Interviewer: The target is the energy transducer TonB from Mucilaginibacter: MKYLLIIICAFTYTSAKAQTDTLTAADTAVYIAVQQPVEFPGGPEKLKTTVAKMVRYPADAREKRIQGKVIVSFIVEKDGKLTHLKILQHLSDDTDAEALRVVGNLPKWKPGVQSGKVIRQEWTVAVPFYLGEFKMF

The starting nanobody, numbered sequentially like the target, is: EVQLVESGGGLVQPGGSLRLSCAASGGDSSLFVVGWFRQAPGKEREFVAAIRTLLGSTAYADSVKGRFTISADNSKNTAYLQMNSLKPEDTAVYYCAKQRFGGGLDWGQGTLVTVSS

Designer: Every structure and effect here comes from computational prediction rather than measurement.

Interviewer: Binder Gln99, in CDR3, hydrogen-bonds to the backbone of target Glu122 and rests against Trp123. What does Gln99 to Tyr do?

Designer: The modelled interaction gets much weaker. No reliable pose emerges, so contacts cannot explain the loss.

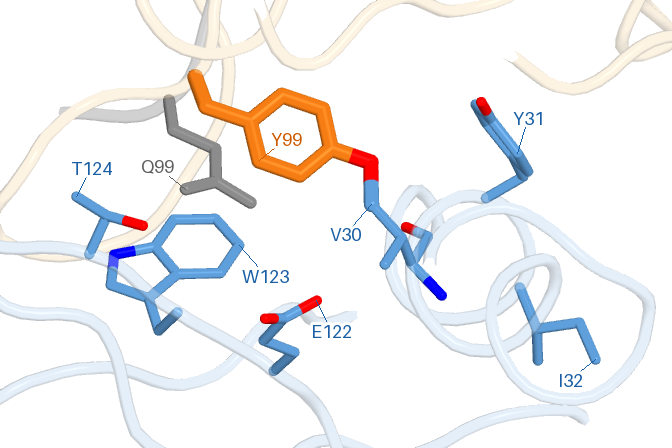
Gln99 to Tyr near target Glu122 and Trp123, with the old side chain gray, the new one orange and target residues blue. Throughout, dashed lines are the polar contacts of just the one model drawn; a bond that most other predictions lack is treated as absent in the text.

Interviewer: Binder Phe101 lies along target Thr124, Val125 and Ala126. What about Phe101 to His?

Designer: The predicted interaction weakens, and the binder's placement becomes uncertain. Histidine may be too polar for this largely nonpolar stretch of strand.

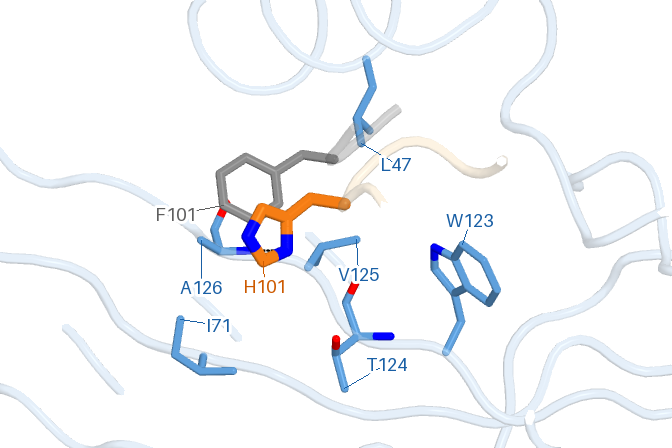
Phe101 to His near target Thr124, Val125 and Ala126.

Interviewer: And binder Leu105 to Tyr, where leucine touches target Trp123?

Designer: The modelled interaction gets stronger, making this the running best. Tyrosine keeps Trp123, adds target Ala33 and Pro37, and hydrogen-bonds to the Val34 backbone. The pose shifts and binder Gln99 loses its Glu122 bond, but the broader ring and added hydrogen bond probably outweigh that.

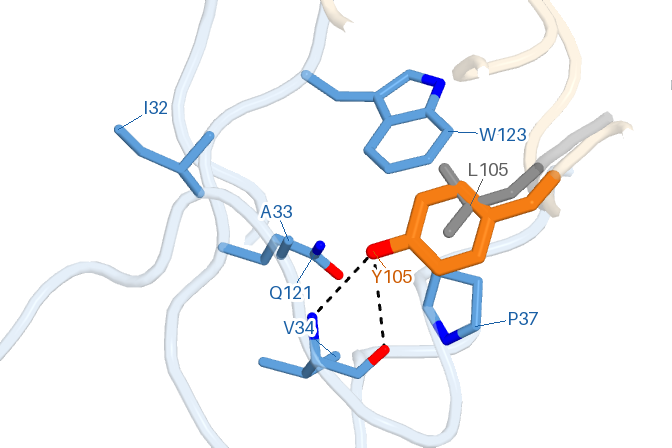
Leu105 to Tyr near target Ala33, Val34, Pro37 and Trp123.

Interviewer: Binder Gln99 now bonds to the backbone of target Ile32 and still touches Trp123. How does Gln99 to Tyr fare here?

Designer: It weakens the predicted interaction. Tyrosine keeps both contacts, so they leave the loss unexplained.

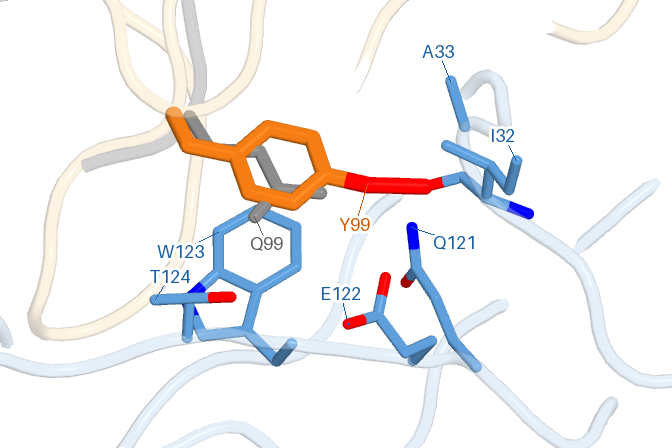
Gln99 to Tyr near target Ile32 and Trp123.

Interviewer: In CDR2, Ala50 sits against target Ile32. What follows from Ala50 to Gly?

Designer: A weaker modelled interaction. Glycine makes no lasting contact, suggesting that alanine's methyl group supplies useful packing.

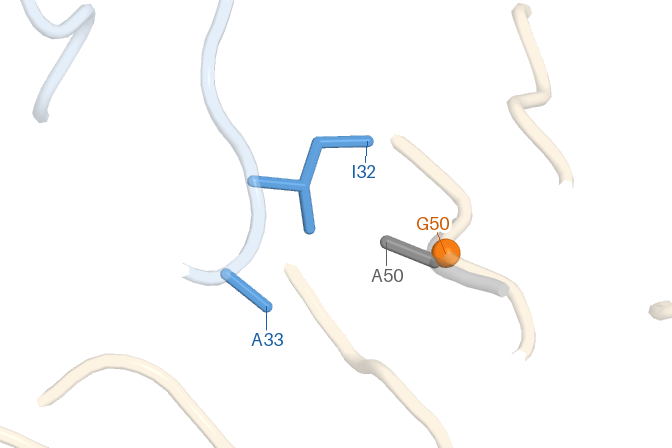
Ala50 to Gly near target Ile32 and Ala33.

Interviewer: Binder Leu54 meets target Ile71 and Leu88. What about Leu54 to Glu?

Designer: The interaction is predicted to weaken. Both contacts disappear, probably because a charged carboxylate suits this hydrophobic patch poorly.

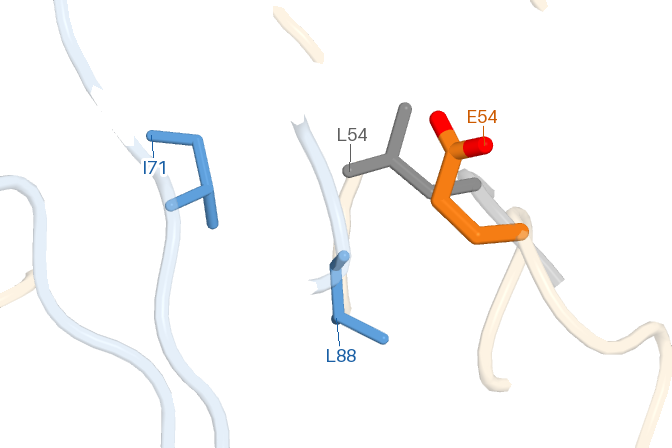
Leu54 to Glu near target Ile71 and Leu88.

Interviewer: Binder Gly103 only grazes target Val38, Glu39, Pro44, Trp109 and Trp123. What does Gly103 to Leu do?

Designer: The modelled interaction becomes far weaker, with no dependable pose. There may be too little room for a side chain.

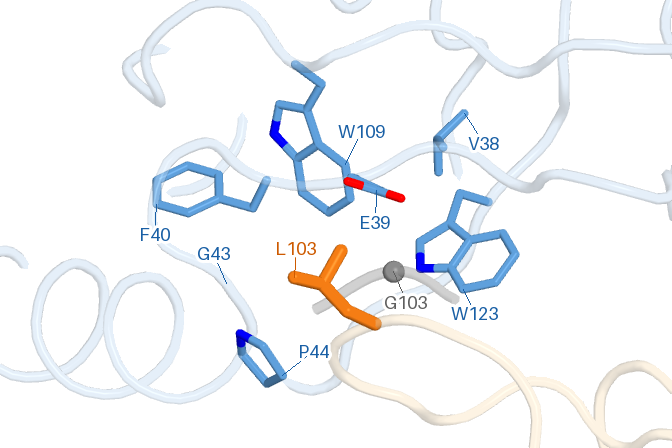
Gly103 to Leu near target Val38, Pro44, Trp109 and Trp123.

Interviewer: Binder Gly104 shares a backbone hydrogen bond with target Val38. And Gly104 to Leu?

Designer: This strengthens the modelled interaction and joins Tyr105 in the running best. Leucine keeps the bond and adds packing against target Glu39 and Pro44, which likely helps. Binder Arg100 also gains a salt bridge to target Glu45, while binder Phe101 leaves target Thr124.

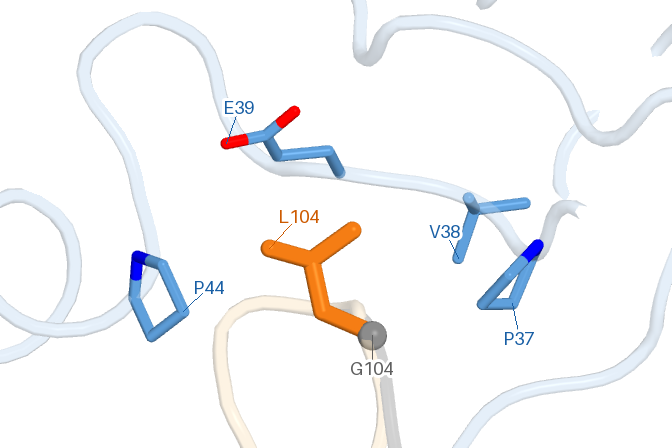
Gly104 to Leu near target Val38, Glu39 and Pro44.

Interviewer: In CDR1, Phe32 touches target Ile71. What happens with Phe32 to Ile?

Designer: The predicted interaction gets stronger, and the change is carried forward. Binder Ile32 contacts target Thr124 instead. The smaller, branched side chain may fit better, though the swap alone does not explain the gain.

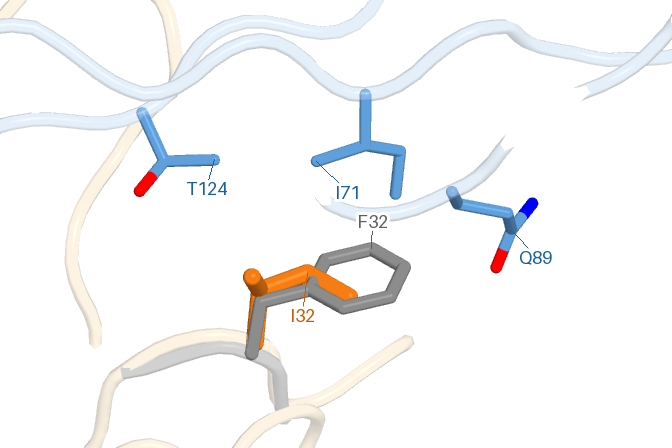
Phe32 to Ile near target Ile71 and Thr124.

Interviewer: Binder Leu54 still meets target Ile71 and Leu88. What does Leu54 to Glu do in this running best?

Designer: It makes the modelled interaction much weaker. Both contacts vanish again. Binder Arg52 and Leu104 lose packing against target Ile32 and Pro44 respectively, although binder Gln99 regains its Glu122 bond. The patch appears to need a nonpolar partner.

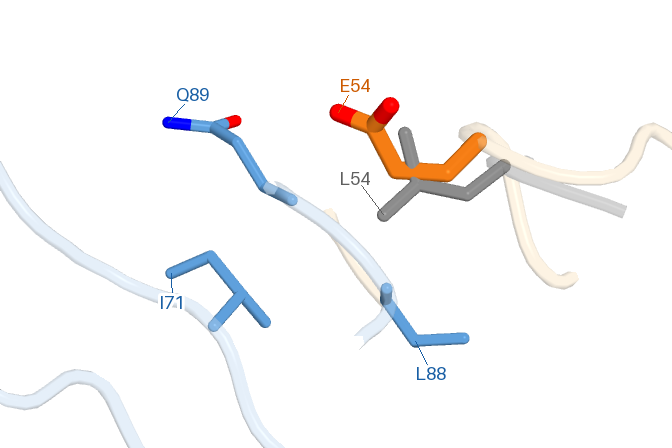
Leu54 to Glu near target Ile71, Leu88 and Gln89.

Interviewer: Binder Gly102 hydrogen-bonds to target Phe40, backbone to backbone. What about Gly102 to Ile?

Designer: The predicted interaction weakens sharply. Isoleucine touches target Pro44 and Phe137, but the backbone bond is lost and contacts rearrange across CDR1 and CDR3. Its bulk probably displaces the loop.

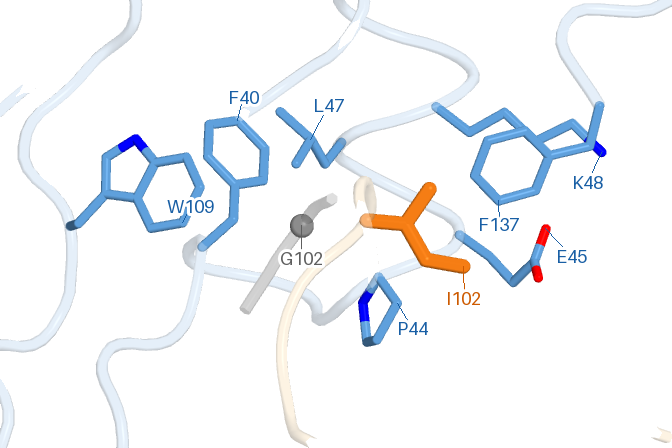
Gly102 to Ile near target Phe40, Pro44 and Phe137.

Interviewer: And Gly102 to Phe, replacing that same partner of target Phe40?

Designer: The modelled interaction is far weaker too. The ring reaches target Leu47, Lys48 and Val51, but the Phe40 bond goes, as do binder Arg100's contacts with target Pro44 and Glu45. New packing apparently cannot compensate.

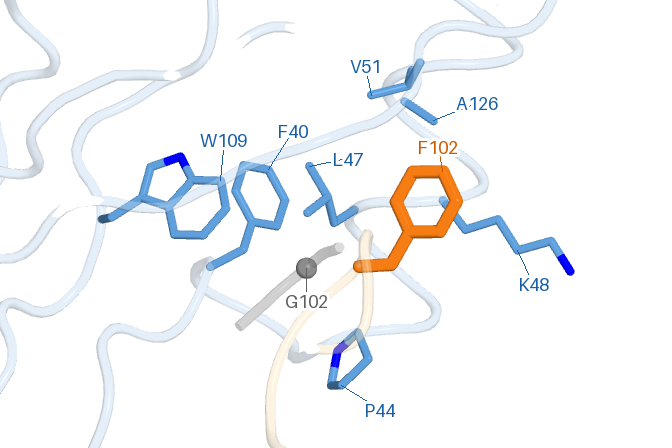
Gly102 to Phe near target Phe40, Leu47, Lys48 and Val51.

Interviewer: Binder Asp28 forms a salt bridge with target Lys69. What does Asp28 to Ala do?

Designer: Predicted strength is about the same, so the running best stands. The bridge goes, while binder Val33 reaches target Ile32 and binder Gln99 bonds to the Glu122 backbone. Either these compensate or the bridge contributes little.

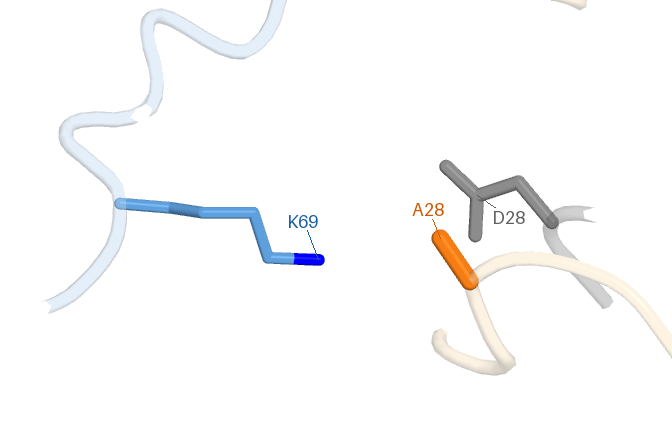
Asp28 to Ala near target Lys69.

Interviewer: Back at the binder glycine bonded to target Phe40, how does Gly102 to Leu fare?

Designer: This variant's modelled interaction is much weaker. Leucine contacts target Pro44, Leu47, Lys48 and Phe137, while binder Arg100 loses its salt bridge and binder Leu54 leaves target Ile71. All three replacements break the Phe40 bond, suggesting that glycine allows a close approach that bulky residues prevent.

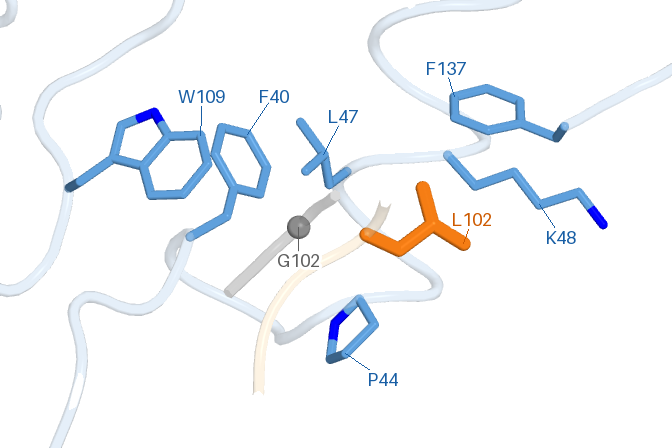
Gly102 to Leu near target Phe40, Pro44, Leu47 and Lys48.

Interviewer: What about binder Asp28 to Gly, at the salt bridge to target Lys69?

Designer: The modelled interaction holds roughly steady, and Asp28 stays. The bridge disappears with nothing gained elsewhere, so it probably matters little.

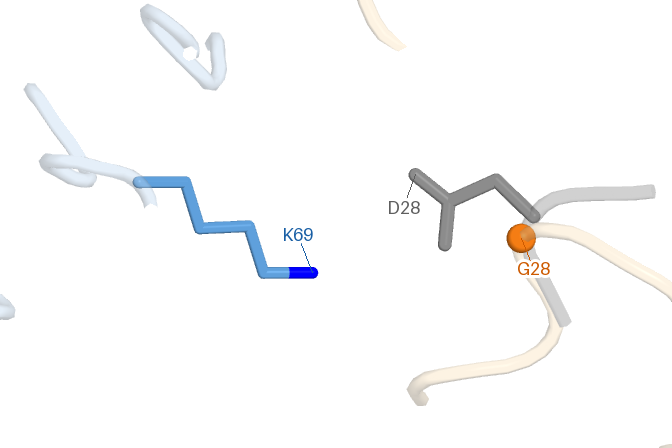
Asp28 to Gly near target Lys69.

Interviewer: Binder Ser30 just brushes target Lys69. And Ser30 to Tyr?

Designer: The predicted interaction is essentially unchanged, so serine stays. Tyrosine finds no consistent partner and may point into solvent.

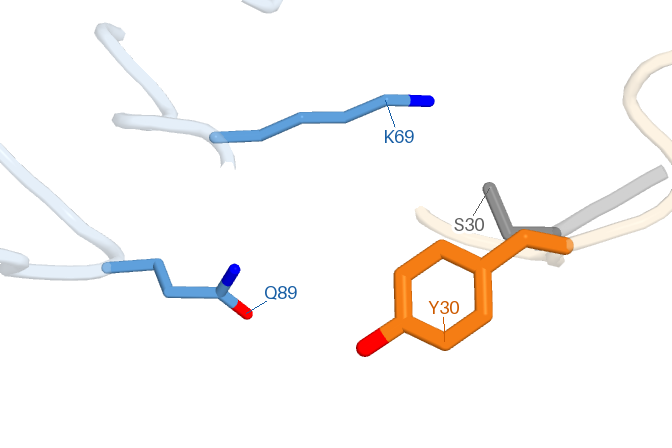
Ser30 to Tyr near target Lys69 and Gln89.

Interviewer: Which design is best overall?

Designer: The one combining Leu105 to Tyr, Gly104 to Leu and Phe32 to Ile. Its interface is confidently predicted, and its modelled interaction is far stronger than the starting design's: EVQLVESGGGLVQPGGSLRLSCAASGGDSSLIVVGWFRQAPGKEREFVAAIRTLLGSTAYADSVKGRFTISADNSKNTAYLQMNSLKPEDTAVYYCAKQRFGGLYDWGQGTLVTVSS

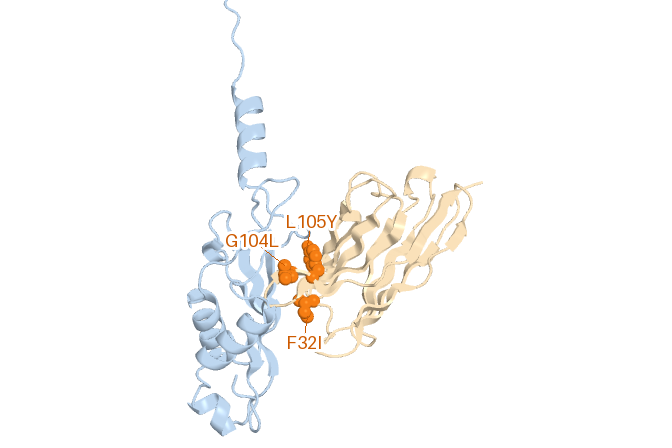
The final complex, with the target pale blue, the binder pale orange and the changed side chains as orange spheres.

Interviewer: What does this target want from a binder?

Designer: The predictions favor a CDR3 anchored by backbone hydrogen bonds: Arg100 and Phe101 to target Trp123, Gly102 to target Phe40, and Leu104 to target Val38. Around these, they favor phenylalanine at 101 against target Val125 and Ala126, leucine at 104 against target Glu39 and Pro44, and tyrosine at 105 to pack and hydrogen-bond. Elsewhere they prefer nonpolar side chains: binder Ile32 on target Thr124, binder Ala50 on target Ile32, and binder Leu54 on target Ile71 and Leu88.

In the binder, they disfavor bulk replacing Gly102 or Gly103, glutamate at 54, tyrosine at 99, histidine at 101 and glycine at 50. Positions 28 and 30 appear tolerant.